Design review of a minibinder against a Flavobacteriaceae DUF4476 domain-containing protein

Target sequence: MKMKNYFWIIFVLLIITSCQFNKQKEEKYYPFTDLEISAIKKDSENNFEIKDSAAIQEISSFLKKLSSEDLIKGKRLHGAEKLCDIIIKNSTDDDIQIFISSHKKDGITADFLQERQADNFTYFLGRLYDANKFVHLFEKHGLNCDE

Starting binder: NPKKKRELRKQLKLPTAQLHSSIPVALKKVEDAANDGSEPDWPELGEDIDDIIGTIIDIIKIIIALNQ

The two are predicted to dock like this:
């Protein structure tokens, strides 16, 4: 049993490496340091946007306090129910997309993605667990995920 | 149905991005153990591999649905 698990793990890693999914090792890149938010919107058919400078500053301050340790990579969130999609319009770099989800075990989570125009590829920046405070910041400023 | 296909393609964003980020996390654990002259945490690495396989399955299910 134990030896079969190691064989299986090593075999899968060799296959993935052979496919060169890691051709460009992603440098430690943390896009929130230079983040300049111009607007925050729900990725939906309505046109509601948060443009108020005080609201933007509060949300930007929250994001800039996050560290790479707060954003978890490599974990699958199975069975999560999607609550909303948020787009952070960034004036200094590519926009950030945030998927807010609810899961019975893990509660509210926020998955951060960035579609980088230079690569024409969407990168997973990580998952914030216990994202209730983050969702409440959006709700405080009129962006409701339960709609 | 083009509306359904657009929604399914939109659903591929998260698992595809997750897969791309998950593989380096697992490989780094193996690399770090090799550099230290130690064994990786095999149970933890096994969980990482299970997560990768589960994500691949999620992607495959969406691709199958797109070809319906």
């Amino acid at each position: 049993m134990k030896m079969k698990n190691y064989f299986w793990i090593i075999f899968v890693l060799l296959i993935i490496t052979s496919c060169q999914f890691n051709k460009q090792k992603e440098e430690k890149y943390y896009p929130f340091t230079d983040l300049e938010i111009s607007a925050i919107k729900k990725d939906s058919e309505n046109n509601f946007e948060i443009k108020d400078s005080a609201a933007i500053q509060e949300i930007s301050s929250f994001l800039k306090k996050l560290s790479s340790e707060d954003l978890i990579k490599g974990k699958r969130l199975h069975g999560a129910e999607k609550l909303c999609d948020i787009i952070i319009k960034n004036s200094t770099d590519d926009d950030i997309q945030i998927f807010i989800s609810s899961h019975k075990k893990d509660g509210i989570t926020a998955d951060f993605l960035q579609e980088r125009q230079a690569d024409n590829f969407t990168y997973f920046l990580g998952r914030l667990y216990d994202a209730n405070k983050f969702v409440h910041l959006f709700e405080k400023h009129g962006l409701n995920c339960d709609e | 149905n083009p509306k359904k296909k657009r929604e399914l393609r939109k659903q591929l964003k998260l698992p595809t991005a997750q897969l791309h980020s998950s593989i380096p996390v697992a490989l780094k654990k193996v690399e770090d153990a090799a550099n230290d002259g130690s064994e990786p945490d095999w149970p933890e690495l096994g969980e990482d591999i299970d997560d990768i396989i589960g994500t691949i399955i999620d992607i495959i299910k969406i691709i199958i649905a797109l070809n319906q």

All structures here were modeled, and the effects on binding are estimates drawn from them that no experiment has tested.

The first trial, D50G, came out level with the starting design in the prediction. Neither Asp50, in the binder's second helix, nor the glycine kept a steady contact with the target. A salt bridge appeared elsewhere, between binder Glu7 and target Lys82, without a net benefit. The starting design remained the incumbent.

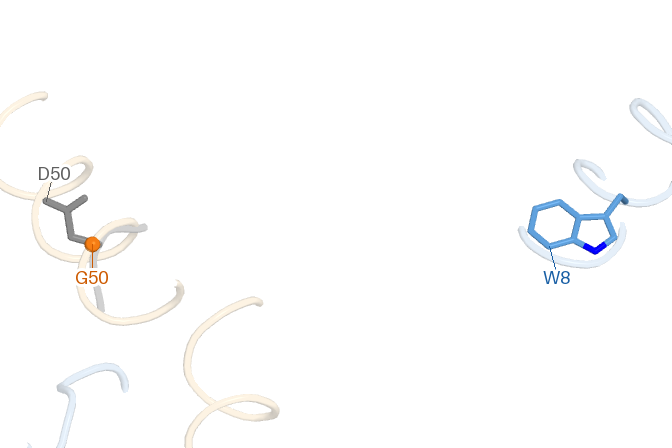
D50G near target Trp8, with the old side chain gray, the new one orange and target residues blue. Dashes in these pictures mark polar contacts in a single prediction; the description keeps to bonds found in a majority of the models.

V30I, in the first helix, also had a neutral predicted effect and was dropped. The pose shifted, but neither valine nor the larger isoleucine steadily engaged the target.

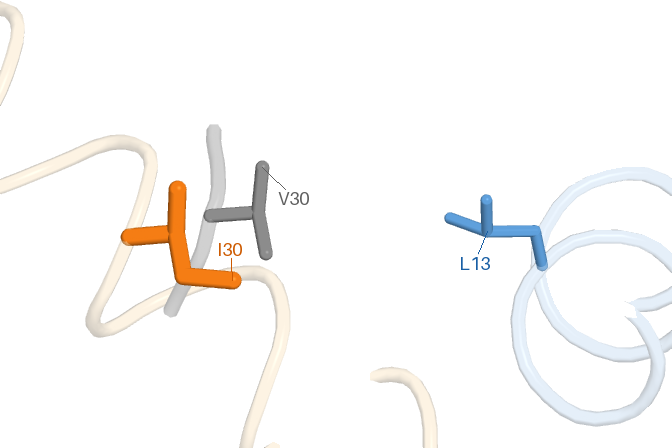
D51's neighbor helix carrying V30I, shown with target Leu13.

The calculation was indifferent to D51N, in the second helix. Asp51 had rested against target Arg76, and asparagine kept that contact while adding a hydrogen bond to the backbone of target Gly74. The negative charge seemed dispensable, but the incumbent stayed.

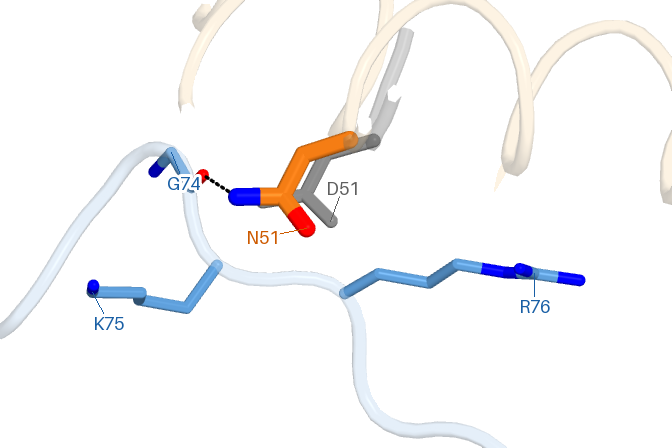
D51N with target Gly74, Lys75 and Arg76.

I49Y left the prediction about where it was. Ile49, in the second helix, had lain against target Ile9 and Leu13, whereas tyrosine found no steady partner. That hydrophobic contact was apparently either minor or offset by changes elsewhere. The substitution was not kept.

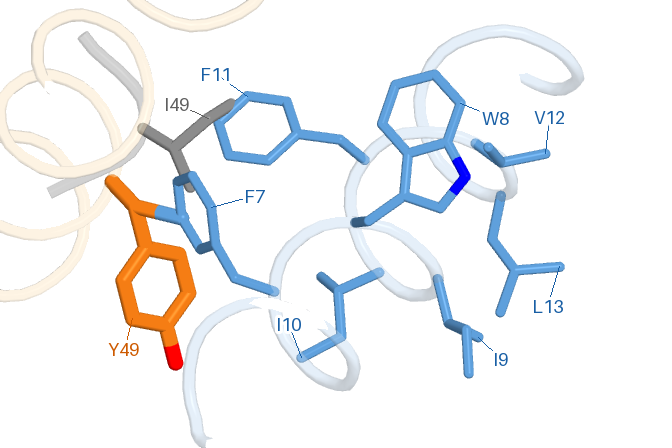
I49Y beside target residues Phe7 through Leu13.

With L27I, the binder was about as likely to bind as before, by the model. Leu27, in the first helix, had only grazed target Leu13 and Thr17. Isoleucine met target Phe21 instead, while binder His20 lost target Tyr123, perhaps an even exchange. Leucine was retained.

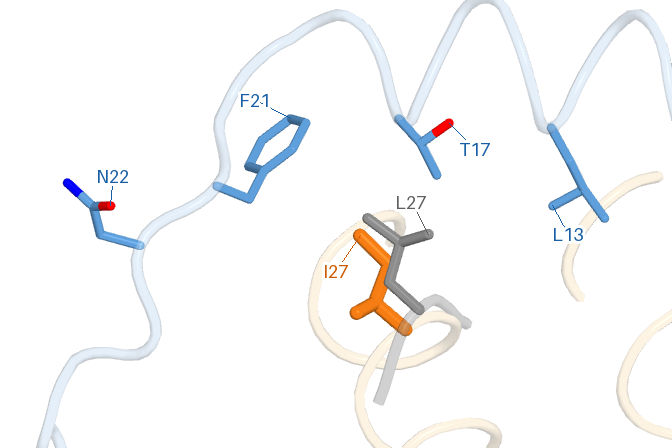
L27I with target Leu13, Thr17, Phe21 and Asn22.

D50K made no appreciable difference to the prediction and was set aside. The pose moved, but lysine had no more lasting contact than aspartate or glycine, suggesting that charge mattered little at this position.

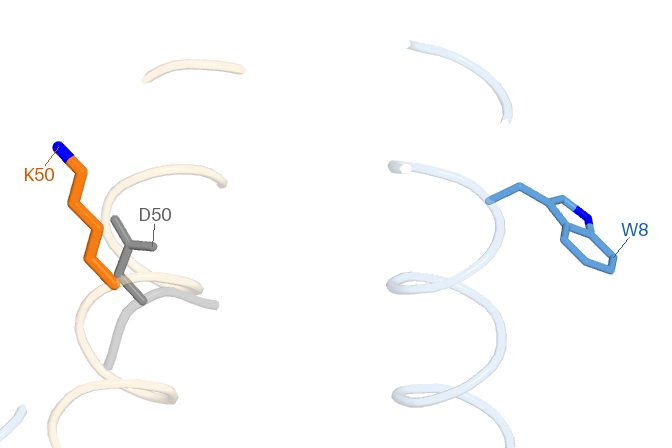
D50K near target Trp8.

P24Q was strongly favored by the calculation and became the incumbent. Pro24 had no steady target contact, and glutamine only brushed target Thr17, so direct contact explained little. Proline lacks a backbone amide hydrogen and tends to bend a helix, and its removal may have let the first helix sit better. In the shifted pose, binder Ala17 reached target Leu113 and binder Asp51 formed a salt bridge with target Lys75.

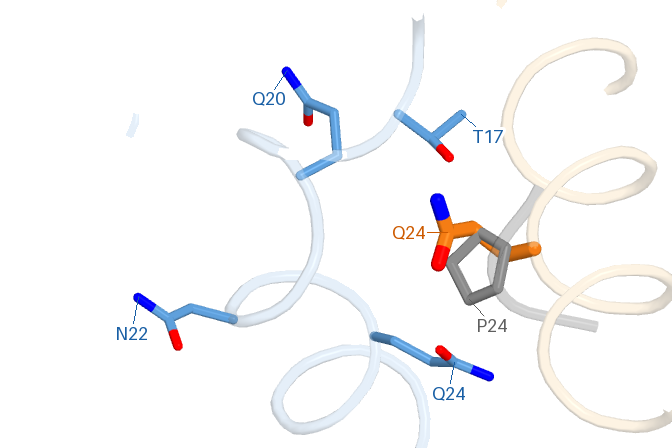
P24Q with target Thr17, Gln20, Asn22 and Gln24.

L14H came out even with the new incumbent in the prediction and was not adopted. Leu14, in the first helix, had nestled among target Phe99, Asp111, Leu113 and Phe124. Histidine lost Phe124 but kept the others and hydrogen-bonded to Asp111. The site's mix of nonpolar and acidic groups plausibly accommodated either residue.

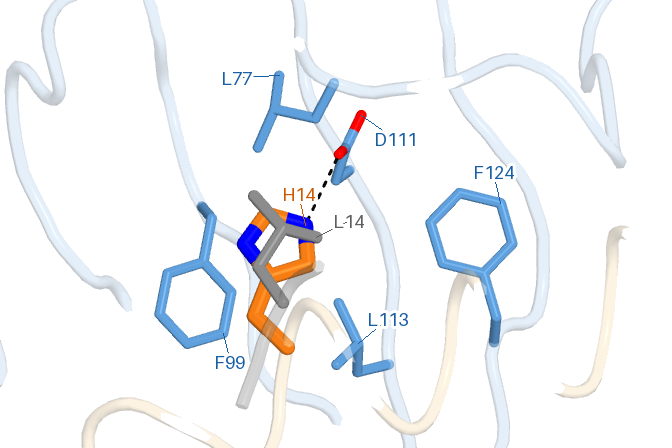
L14H among target Leu77, Phe99, Asp111, Leu113 and Phe124.

The predicted effect of A17E was strongly negative, and it was rejected. Ala17, in the first helix, had fitted against target Leu113 and Phe124. With glutamate, the model could not place the binder reliably, leaving no contacts to interpret. A longer, charged side chain was probably hard to bury against these hydrophobic residues.

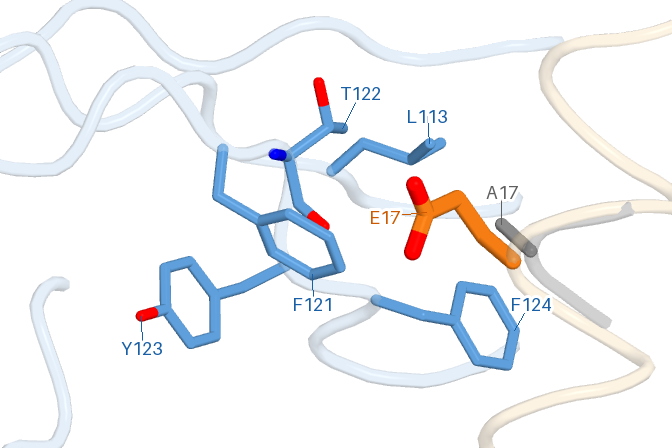
A17E with target Leu113, Phe121, Thr122, Tyr123 and Phe124.

S22M came out ahead in the prediction and was carried forward with Gln24. Ser22, in the first helix, had contacted only target Gly74, while methionine extended along Gly74, Lys75 and Arg76. Its flexible, nonpolar chain likely suited the loop's backbone and the aliphatic stems of the basic residues. The pose also shifted, and binder Ser21 gained a hydrogen bond to the backbone of target Lys73.

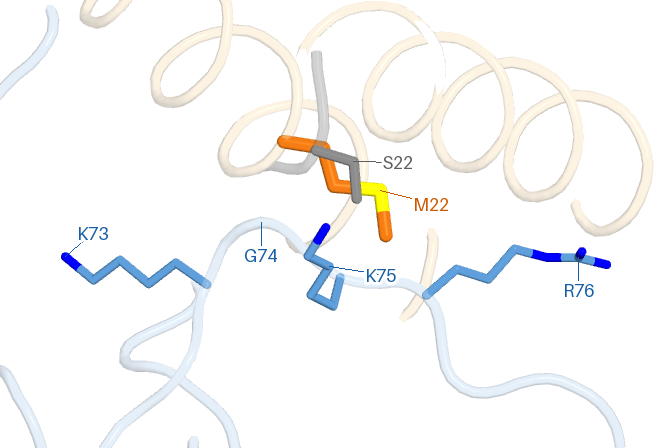
S22M beside the target loop from Lys73 to Arg76.

Q24P, a return to the original residue, was heavily disfavored by the calculation, so glutamine stayed. Binder Gln24 had by then settled against target Glu26, whereas proline made only glancing contact with target Gln24. Binder Ser21 and Val25 both lost their hold on target Lys73. This supported the idea that proline disturbed how the surrounding helix met the target.

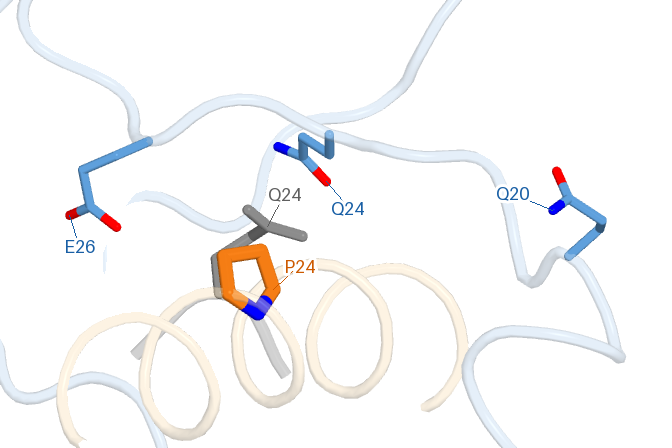
Q24P with target Gln20, Gln24 and Glu26.

E31Q, in the first helix, was neutral in the prediction and was not retained. Neither glutamate nor glutamine had a steady target contact, so removing the charge probably changed little at the interface.

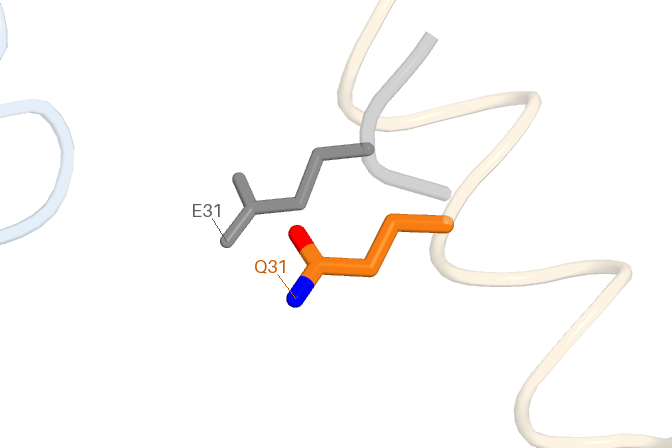
E31Q, with no target residue close enough to be drawn.

For Q24K, the calculation showed no real preference, and the incumbent stood. Lysine turned the contact with target Glu26 into a salt bridge, while binder Lys13 lost its own with target Glu115. Since glutamine and lysine both served, the main requirement here seemed to be avoiding proline.

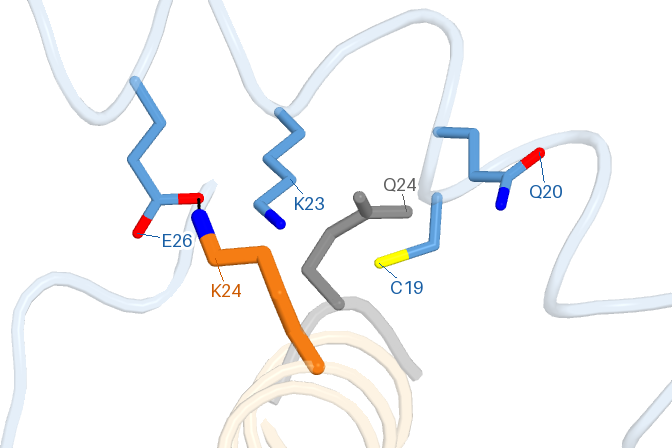
Q24K with target Cys19, Gln20, Lys23 and Glu26.

D51Y roughly tied with the incumbent in the prediction and was dropped. Aspartate had lain against target Arg76 and hydrogen-bonded to its backbone. Tyrosine gave up that bond but covered both Lys75 and Arg76, while binder Asp48 lost its salt bridge to Lys75. Along with the asparagine result, this suggested a tolerant position.

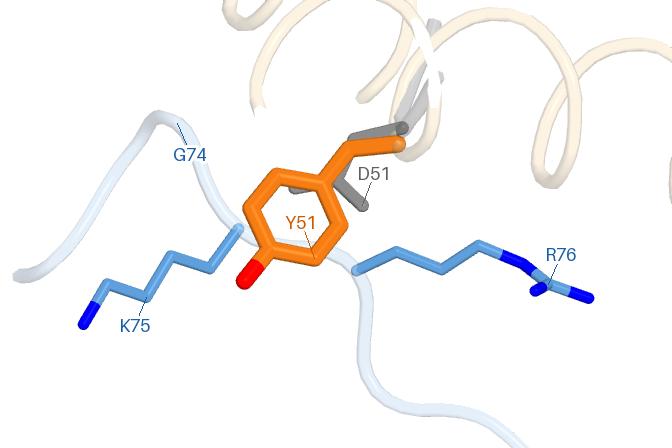
D51Y with target Gly74, Lys75 and Arg76.

V25H made the binder less likely to bind, by the model, and was discarded. Val25, in the first helix, had sat against target Lys73 and Gly74, which histidine only skimmed. The binder's second helix also lost the Asp51 hydrogen bond to target Arg76 and the Ile53 contact with target Trp8. A compact nonpolar group probably fitted this loop better than a polar ring.

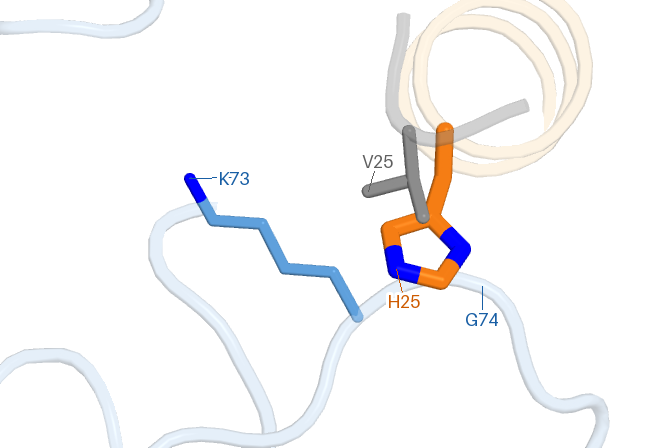
V25H with target Lys73 and Gly74.

A17V came out far behind in the prediction, and alanine was kept. Alanine had contacted target Thr122 and Phe124, and valine added Leu113 and Tyr123. However, the pose shifted, and binder Lys13, Ser21 and Asp51 lost their polar links to target Glu115, Lys73 and Arg76, respectively. With an uncharged replacement faring poorly as well as glutamate, limited space was the likeliest common cause.

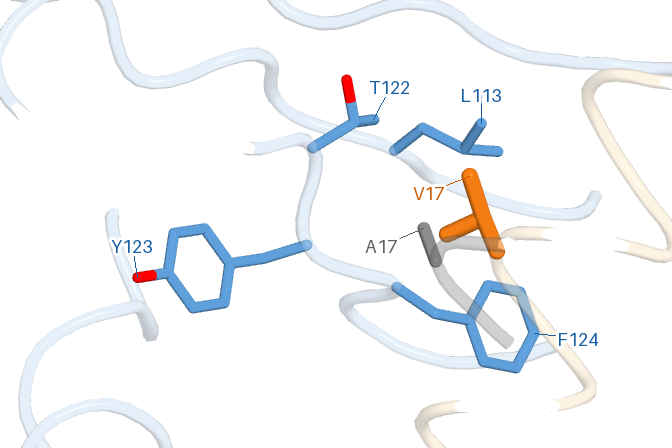
A17V with target Leu113, Thr122, Tyr123 and Phe124.

The predicted effect of T55Y, in the second helix, was negligible, and it was not adopted. Threonine had only brushed target Arg76, while tyrosine lay against it and hydrogen-bonded to the backbone of Lys75 and Arg76. In the altered pose, binder Ser21 and Val25 lost target Lys73, and binder Met22 lost Arg76. The new contacts seemed to come at the expense of old ones.

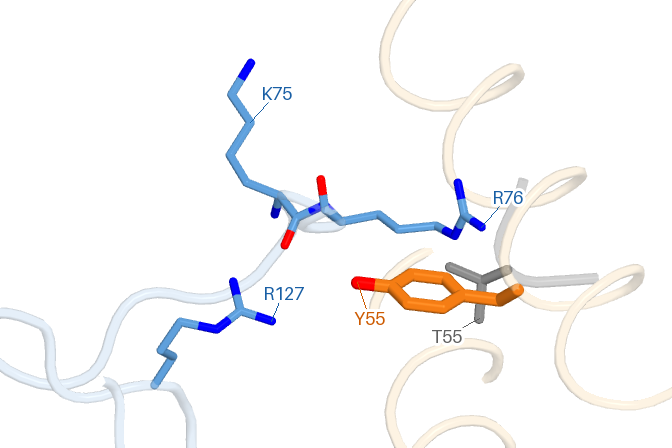
T55Y with target Lys75, Arg76 and Arg127.

P15K was favored by the calculation and became the incumbent. Pro15, in the first helix, had no steady contact, whereas lysine hydrogen-bonded to the backbone of target Leu77. The gain could have come from that bond, from removing another helical proline, or from both. It came despite like charges drawing close, with binder Glu7 near target Asp85 and binder Lys10 near target Lys82.

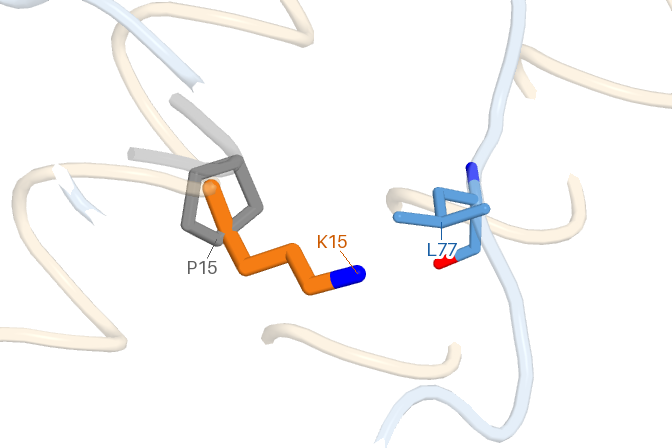
P15K with target Leu77.

That design, carrying P15K, S22M and P24Q, was the best overall. It came out far ahead of the starting binder in the prediction, and its interface was modeled with confidence.

Final binder: NPKKKRELRKQLKLKTAQLHSMIQVALKKVEDAANDGSEPDWPELGEDIDDIIGTIIDIIKIIIALNQ

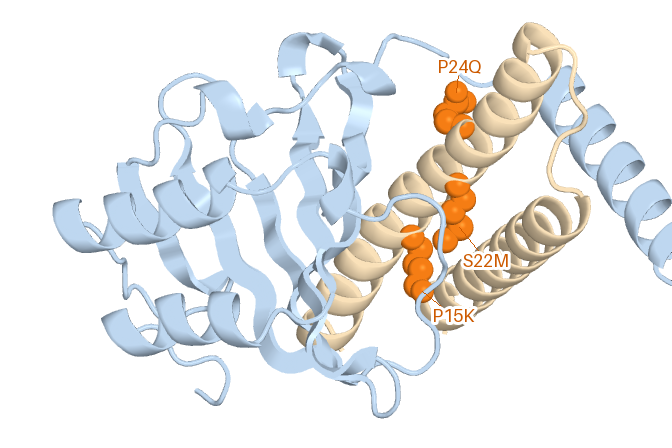
The final complex, with the target pale blue, the binder pale orange and the side chains that differ from the start shown as orange spheres.

Taken together, the predictions favored a first helix free of proline at positions 15 and 24, lying close against the target surface around Phe99, Asp111, Thr122 and Phe124. Binder Leu14, Ala17, Gln18 and Ser21 covered this surface. Position 17 called for a very small side chain, with both valine and glutamate strongly disfavored, while position 14 accepted leucine or histidine. Glutamine or lysine suited position 24, near target Glu26.

Along the target loop from Lys73 to Leu77, the calculation preferred a long, flexible nonpolar residue at binder position 22, compact valine over histidine at 25, and lysine over proline at 15. Binder Asp48 and Asp58 paired with the loop's Lys75 and Arg76, and binder Glu7, Lys10 and Lys13 made further salt bridges, although none of these residues was varied. Binder Trp42, Ile49 and Ile53 met the target's hydrophobic N-terminal helix, but only position 49 was tested, and it tolerated tyrosine.

The substitutions tried at binder positions 27, 30, 31, 50, 51 and 55 offered no predicted gain. The changes to avoid, by the model, were bulk at 17, proline at 24 and histidine at 25, and added contacts were a poor guide when they displaced the binder from those it already had.